The target is the C-terminal region of a Chryseobacterium TonB protein: MKKLFVIIILMGFGKVFSQETVSFKQENINTDDKIYTEADKIPEYPGGMIVFQKSFSQAFNKNNISETGDLSTEAQFVVSKEGFITEVKTLGYSRSLNQEVERAIKAVKEKWVPAEIKGKPINFRFRLPVKMNIP

The starting design is a 65-residue minibinder: DDYVDKLFEKYKDYFEKMYDVFKKDGVIDMSKDEFKKKFKQALKDMPPSYPFPLLYFNLDLLLNN

Predicted starting complex, target first:
């Protein structure tokens, strides 16, 4: 018990050092809630943006689309400074396409590398035009 | 024609990576030459003001075999 207490004190000293390190990391955390459309580094999906496109295409189920003809929308989504998709919205006239695009984007859940300005992570909005023809 | 070929050369590395990733994971089931024709058509249809990655928006290209 007493020897374990000495070990705990040494680990407690390491915890104080770790707390100081955590405080420095917390001081580097950007608290700005602004959403940017330009950055020094844009967000990157694990494996690259082509892997994001593939994952979206795999999640997308065209059988959920109830309209026919040439359909289009613009998806907008935010990659947060923490690396997660937060705001997903669609600007199109097809409700079923909008709903399916939003669902498929939300289904792609890997953690992103967030955008940066001057080495600090920021919230970043993507705009993704979507078009398809339903016979 | 010459314009689309110049655009294709600009995006050739993207095309190569996209084909490899999508073919390997079974998202597309077509030859590279057939996918190249569809990719060139998507470039031809791309509005000049759209930023990368615009080719995702043409799901008919990417989901139809």
């Amino acid at each position: 018990m007493k020897k374990l207490f000495v070990i705990i004190i040494l680990m407690g000293f390491g915890k104080v050092f770790s707390q100081e390190t955590v405080s420095f990391k917390q001081e580097n955390i950007n608290t700005d809630d602004k959403i940017y459309t330009e950055a020094d580094k844009i967000p990157e999906y694990p494996g690259g943006m082509i892997v994001f496109q593939k994952s979206f295409s795999q999640a997308f189920n065209k059988n959920n689309i109830s309209e026919t003809g040439d359909l289009s929308t613009e998806a907008q989504f935010v990659v947060s400074k923490e690396g997660f998709i937060t705001e997903v919205k669609t600007l199109g006239y097809s409700r079923s396409l909008n709903q399916e695009v939003e669902r498929a984007i939300k289904a792609v859940k890997e953690k992103w590398v967030p955008a940066e300005i001057k080495g600090k992570p920021i919230n970043f909005r993507f705009r993704l035009p979507v078009k398809m023809n339903i016979p | 024609d010459d314009y689309v070929d110049k655009l294709f050369e600009k995006y050739k590395d993207y095309f190569e990576k996209m084909y490899d990733v999508f073919k390997k994971d079974g998202v597309i089931d077509m030859s590279k030459d057939e996918f190249k024709k569809k990719f060139k058509q998507a470039l031809k249809d791309m509005p000049p003001s759209y930023p990368f990655p615009l080719l995702y928006f043409n799901l008919d290209l990417l989901l139809n075999n």

The site combines a target helix, carrying Ile50, Gln53, Lys54 and Phe56, with a strand running from Leu128 to Asn133. The binder's first helix lies against target Ile50 and Lys54, while its long C-terminal loop pairs with the strand through backbone hydrogen bonds and reaches target Phe60. All structures and binding changes described here are a computational model's predictions, not observations. Each mutant carries replacements in the binder and is compared with the reference, the best design so far.

Problem: How does Lys17Glu + Leu55Gln + Phe57Leu compare with the starting design?

Solution: It is predicted to bind more tightly and becomes the reference. In the binder loop, Leu57 keeps the backbone bonds to target Pro129 and Lys131 and the packing against Val130, and adds target Phe56. Binder Gln55 gains target Met49, while helix position 17 still touches target Ile50. Leucine may fit beside the strand better than a rigid ring, though no replacement is tested alone.

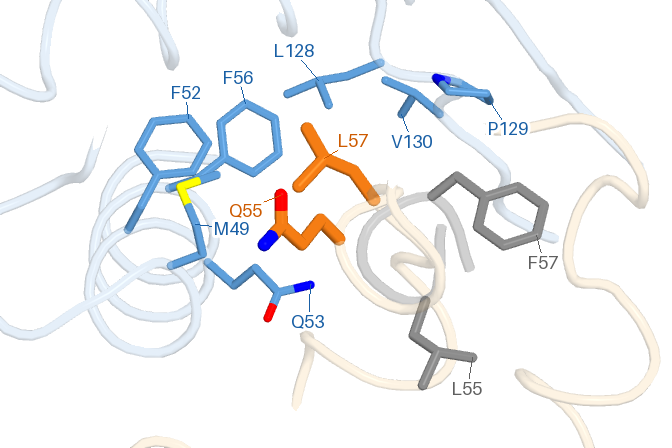
Phe57Leu + Leu55Gln near target Met49, Phe56 and Val130, with old side chains gray, new ones orange and target residues blue. Only one of the repeated predictions is pictured each time, with dashes for its possible hydrogen bonds; the text counts only contacts that most of the models share.

Problem: What does Lys6Arg + Tyr14Ile + Phe52Ser do?

Solution: Predicted affinity rises, and all three are kept. Helix position 14 loses its hydrogen bond to target Gln53 and most of its contact with Ile50, loop position 52 leaves target Ile42 and Phe126, and position 6 stays outside the interface. However, binder Leu54 now rests on target Met49 and Ile50, and binder Pro53 takes over its backbone bond to target Gln53. Removing the rings may let the loop settle better.

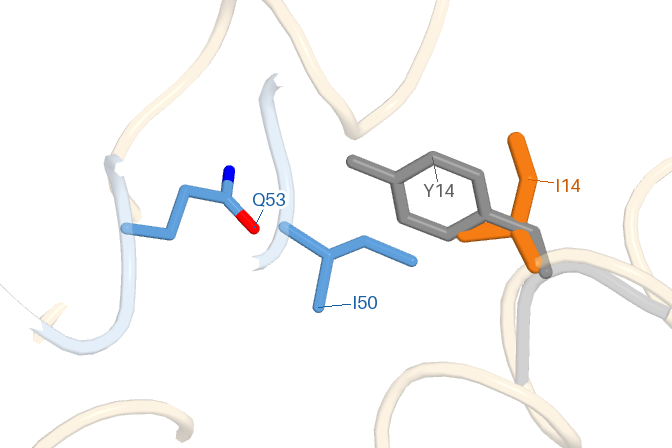
Tyr14Ile beside target Ile50 and Gln53.

Problem: How does the loop mutant Leu54Asn + Leu59Glu + Asp60Tyr fare?

Solution: It scores far below the reference, with no reliable bound arrangement. In the reference, binder Leu59 sits among target Phe56, Phe60, Val130 and Met132, where burying a charge is probably costly. The other replacements may also disturb binder Leu54's packing and Asp60's hydrogen bond to the backbone of target Asn133.

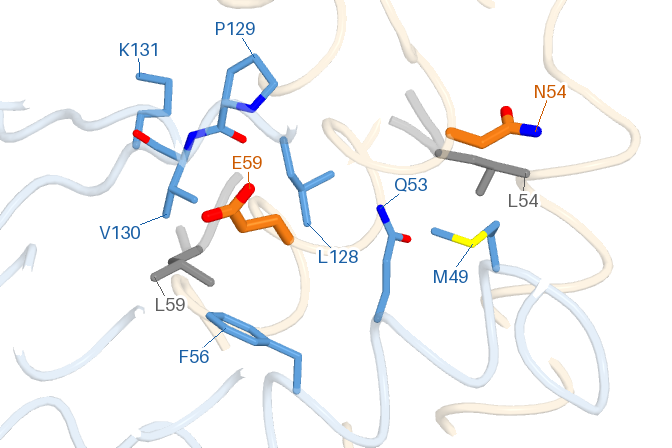
Leu59Glu + Leu54Asn overlaid on the reference pose, near target Met49, Phe56 and Val130.

Problem: What follows from Glu17Asn + Asn65Leu?

Solution: Predicted affinity is about unchanged, and the reference stays. The shorter binder Asn17 only grazes target Ile50, and terminal position 65 loses a faint contact with target Lys62. Neither contact appears decisive.

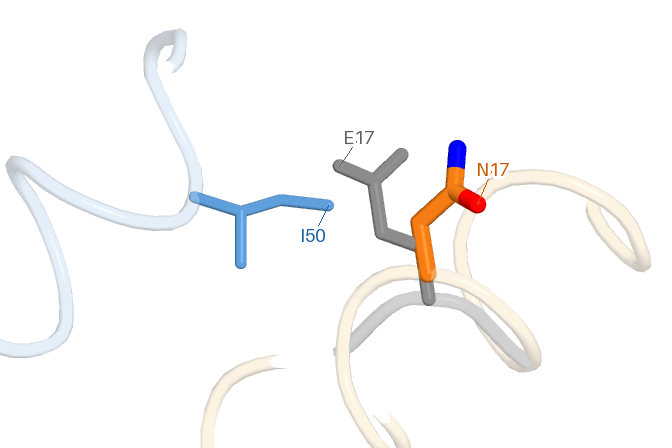
Glu17Asn next to target Ile50.

Problem: What is the effect of Pro51Arg alone?

Solution: The calculation favors it, making it the new reference. Neither residue at this loop position steadily touches the target. Binder Pro53 even loses its bond to target Gln53, and binder Asn58 its contact with target Lys131, so the contacts do not explain the gain.

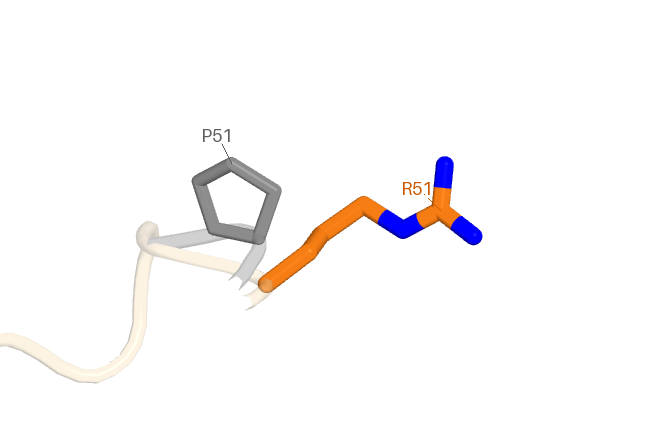
Pro51Arg, with the old binder laid onto the new pose and no target residue close enough to draw.

Problem: Where does Leu57Val + Asp60Phe stand?

Solution: It is strongly disfavored by the calculation and cannot be placed with confidence. In the reference, binder Leu57 reaches target Gln53, Phe56, Leu128 and Val130. Valine may be too short for that, and a phenylalanine side chain at 60 cannot hydrogen-bond to target Asn133. Either could be responsible.

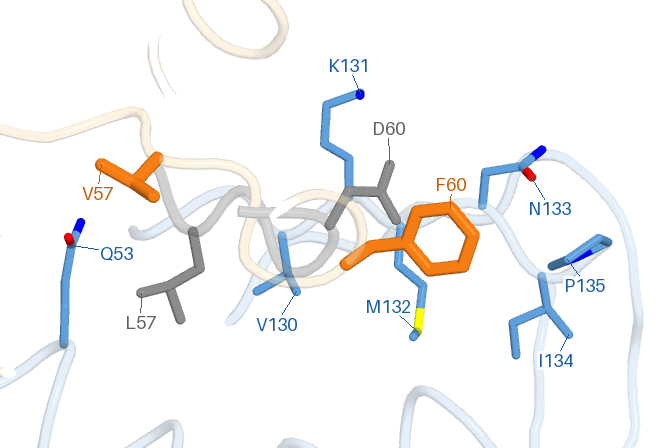
Leu57Val + Asp60Phe overlaid on the reference pose, near target Val130, Met132 and Asn133.

Problem: What happens with Phe22His, in the first helix?

Solution: Predicted affinity falls sharply, and no dependable complex emerges. Binder Phe22 lies against target Gln53 and Lys54, whose side chains have nonpolar stems. The smaller, more polar histidine probably covers them poorly. Here the loss belongs to a single replacement.

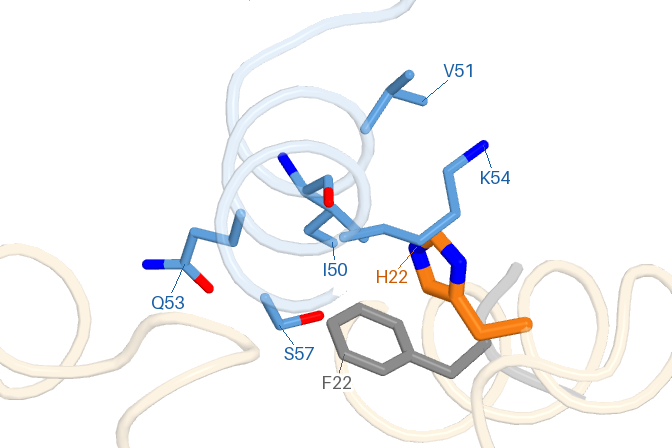
Phe22His overlaid on the reference pose, near target Ile50, Gln53 and Lys54.

Problem: How does Asp29Thr + Gln41Lys compare?

Solution: It scores above the reference and takes its place. Binder position 29, in a loop, and position 41, in the second helix, have no lasting target contact before or after. An indirect effect of charge or folding is possible, but the interface offers no explanation.

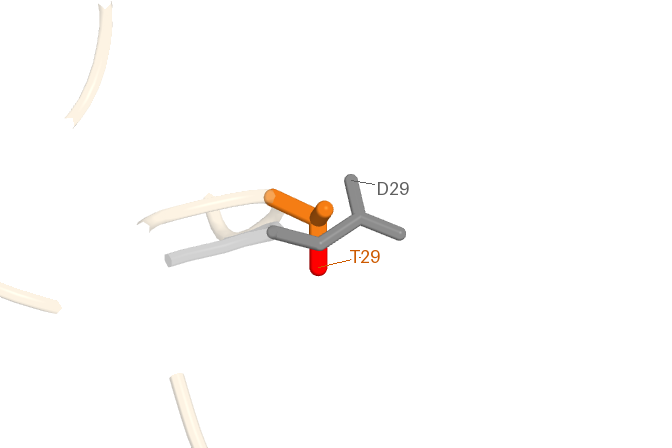
Asp29Thr, with no target residue near enough to show.

Problem: What comes of Leu54Phe + Leu59Phe + Leu62Met?

Solution: The mutant is predicted to bind far more weakly, and its placement is uncertain. In the reference, binder Leu54 touches target Ile50, binder Leu62 touches target Gln53, and binder Leu59 fills the hydrophobic patch between helix and strand. All three positions stay nonpolar, which suggests that size and shape matter too.

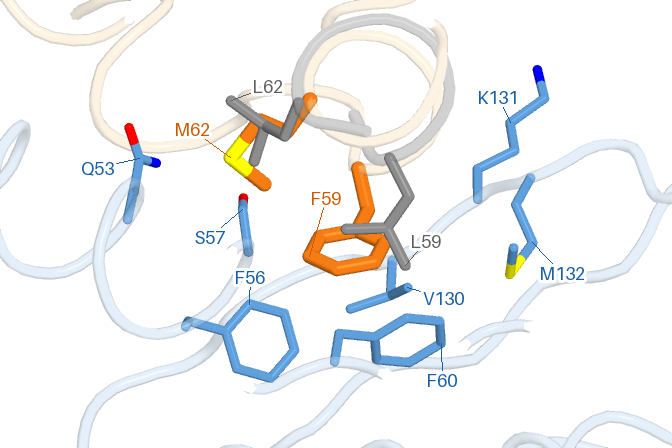
Leu59Phe + Leu62Met among target Gln53, Phe56, Phe60 and Met132.

Problem: How does Glu17Tyr + Phe22Leu + Asp60Ala fare?

Solution: It scores far below the reference, without a trustworthy pose. It removes the binder ring covering target Ile50, Gln53 and Lys54 and the carboxylate beside target Asn133, while adding bulk near Ile50. The Phe22His result makes position 22 a suspect, but the effects cannot be separated.

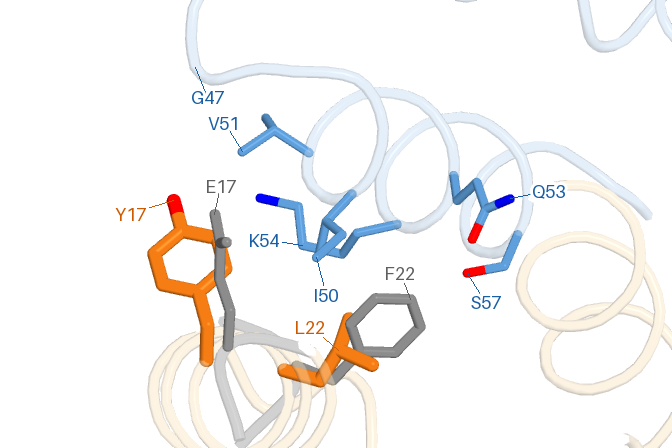
Phe22Leu + Glu17Tyr overlaid on the reference pose, near target Ile50, Gln53 and Lys54.

Problem: What does Leu54Val + Leu62Lys + Leu63Val do?

Solution: Predicted affinity drops steeply, leaving the bound geometry unresolved. Binder Leu63 normally rests on target Ser57 and Phe60, and binder Leu54 on target Ile50. Valines may fall short of these surfaces, while lysine brings a charge where binder Leu62 meets target Gln53.

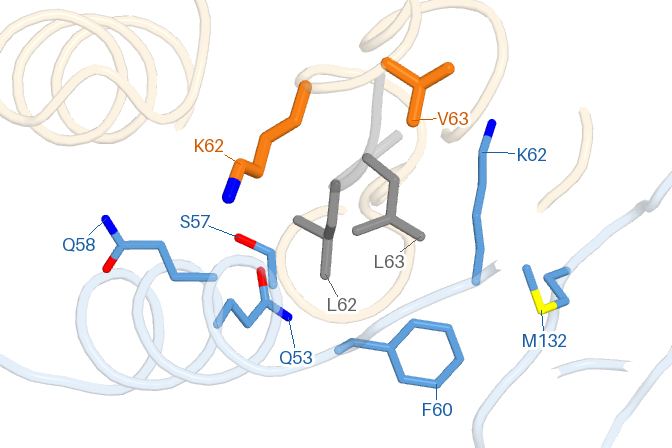
Leu63Val + Leu62Lys overlaid on the reference pose, near target Gln53, Ser57 and Phe60.

Problem: What is the result of Glu17Met + Pro47Phe?

Solution: The calculation heavily disfavors it and finds no convincing pose. In the reference, binder Glu17 contacts target Ile50, while binder Pro47 only brushes target Lys131. Since position 17 accepts lysine, glutamate and asparagine, losing a proline that shapes the loop is a plausible but unproven cause.

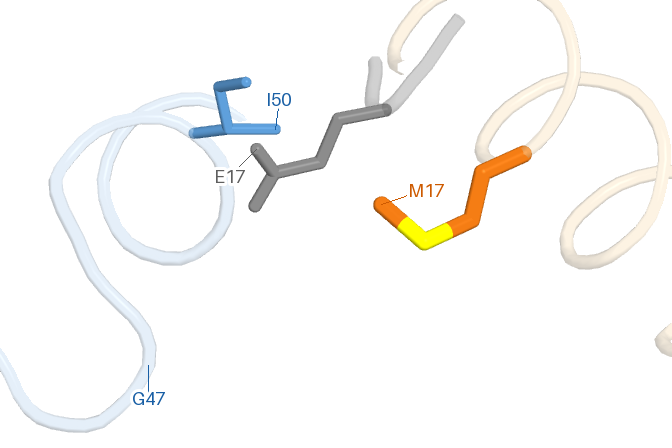
Glu17Met overlaid on the reference pose, beside target Gly47 and Ile50.

Problem: Where does Leu62Ile + Asn64Ser stand?

Solution: It scores about level with the reference and is not adopted. Binder Ile62 keeps target Gln53 and adds Ser57, while position 64 loses a marginal contact with target Lys62. An added contact need not improve the prediction.

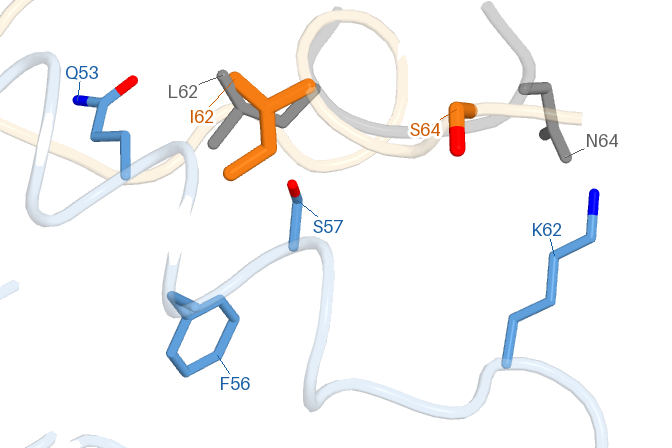
Leu62Ile + Asn64Ser near target Gln53, Ser57 and Lys62.

Problem: What happens with Tyr50Gln + Leu57Ile?

Solution: This mutant is predicted to bind more weakly. Binder Gln50 hardly reaches target Pro129, where the tyrosine ring rested. Binder Ile57 keeps the strand pairing, but both it and binder Phe22 lose target Gln53. New contacts from binder Asp45 to target Lys131 and binder Leu62 to target Ser57 evidently do not compensate. The lost ring or isoleucine's branching near the backbone could account for the decline.

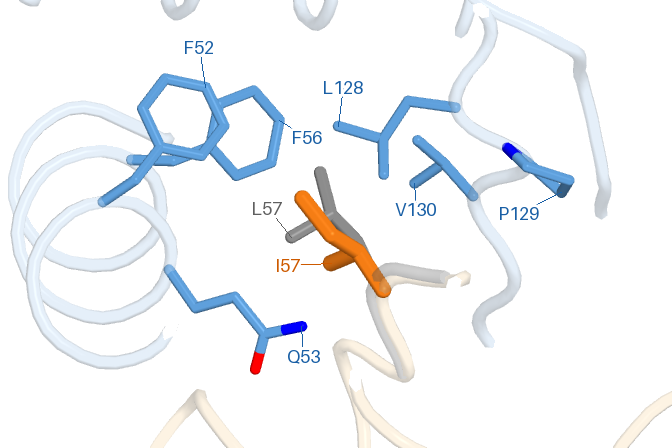
Leu57Ile among target Gln53, Phe56, Leu128 and Val130.

Problem: How does Phe22Leu + Tyr56Thr + Asp60Glu compare?

Solution: It scores far lower, and its position on the target is unclear. In the reference loop, binder Tyr56 lies against target Pro129 and Lys131 and makes a backbone hydrogen bond to target Gln53. Threonine offers less packing surface, but the replacements at 22 and 60 may matter as much.

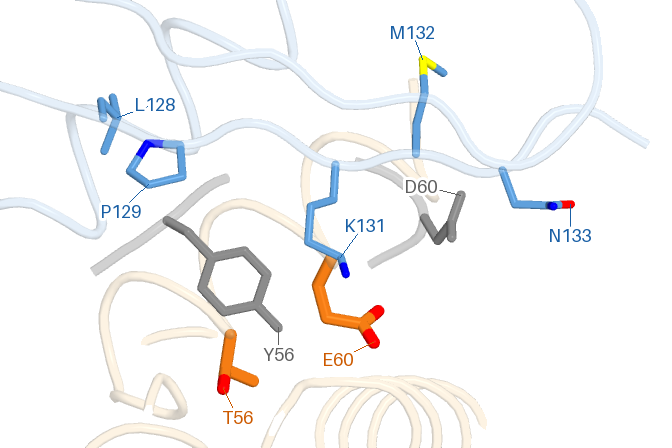
Asp60Glu + Tyr56Thr overlaid on the reference pose, near target Pro129, Lys131 and Asn133.

Problem: What follows from Asp60Glu + Asn64Leu?

Solution: Predicted affinity falls a long way. Binder Glu60 merely grazes target Lys131, losing aspartate's packing on target Met132 and its bond to the Asn133 backbone. Position 64 loses only the faint contact that Asn64Ser also gives up. Position 60 is therefore the likelier cause: glutamate keeps the charge but seems too long.

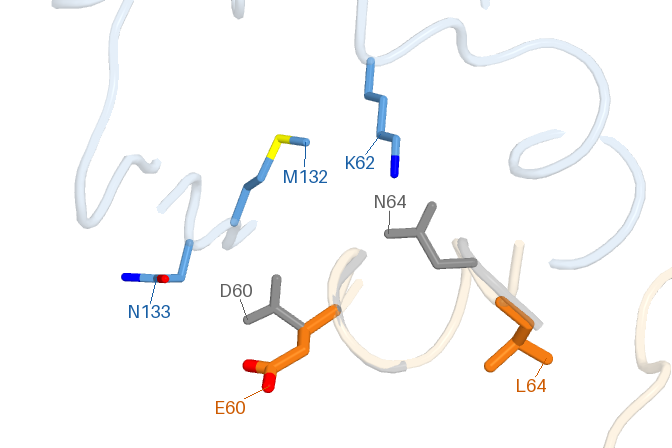
Asp60Glu + Asn64Leu near target Lys62, Met132 and Asn133.

Problem: What is the effect of Lys37Asp + Tyr56Phe + Asp60Leu?

Solution: It is predicted to bind much more weakly, with no reliable complex to inspect. Binder Lys37, in the second helix, has no steady target contact, and position 56 keeps its ring. Leucine at 60 cannot supply aspartate's hydrogen bond, a likely contributor, although the other replacements are not cleared.

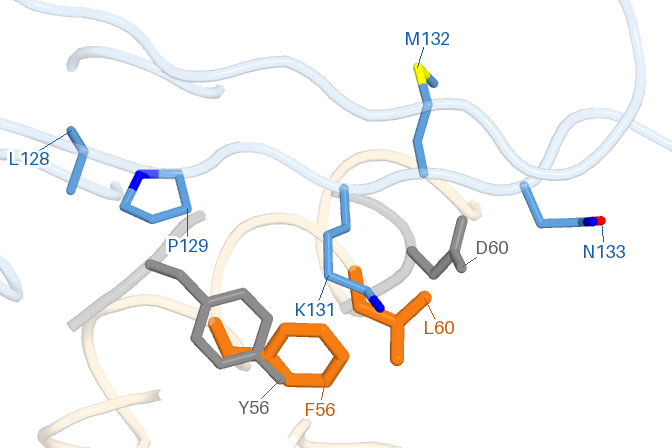
Asp60Leu + Tyr56Phe overlaid on the reference pose, near target Pro129, Met132 and Asn133.

The best design overall scores far above the start and carries Lys6Arg + Tyr14Ile + Lys17Glu + Asp29Thr + Gln41Lys + Pro51Arg + Phe52Ser + Leu55Gln + Phe57Leu. Its interface is predicted with confidence, and its sequence is: DDYVDRLFEKYKDIFEEMYDVFKKDGVITMSKDEFKKKFKKALKDMPPSYRSPLQYLNLDLLLNN

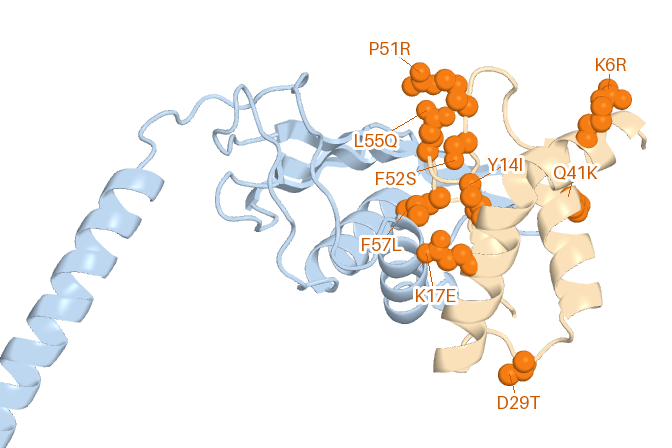
The final complex, with the target pale blue, the binder pale orange and side chains that differ from the start as orange spheres.

Against the target helix, the predictions favor a largely nonpolar binder face. Binder Met18, Val21, Phe22 and Leu54 gather around target Ile50, while binder Asp25 forms a salt bridge with target Lys54 and binder Val27 packs beside it. Phenylalanine at 22 has the most direct support; positions 18, 21, 25 and 27 are never varied.

Along the target strand, they favor backbone pairing through binder leucines at 57 and 59, whose side chains reach target Phe56 and Val130, followed by a short aspartate at 60 for the backbone of target Asn133. Binder tyrosines at 50 and 56 cover target Pro129, and aliphatic residues at 62 and 63 meet target Gln53, Ser57 and Phe60. These preferences are inferred from combined replacements.

The predictions disfavor mutants that put charge or a ring at binder position 59, shorten the loop's contacting leucines to valine, or replace Phe22 or Asp60, even conservatively. They leave more freedom away from the interface, where Pro51Arg and Asp29Thr + Gln41Lys are favored without any steady contact of their own.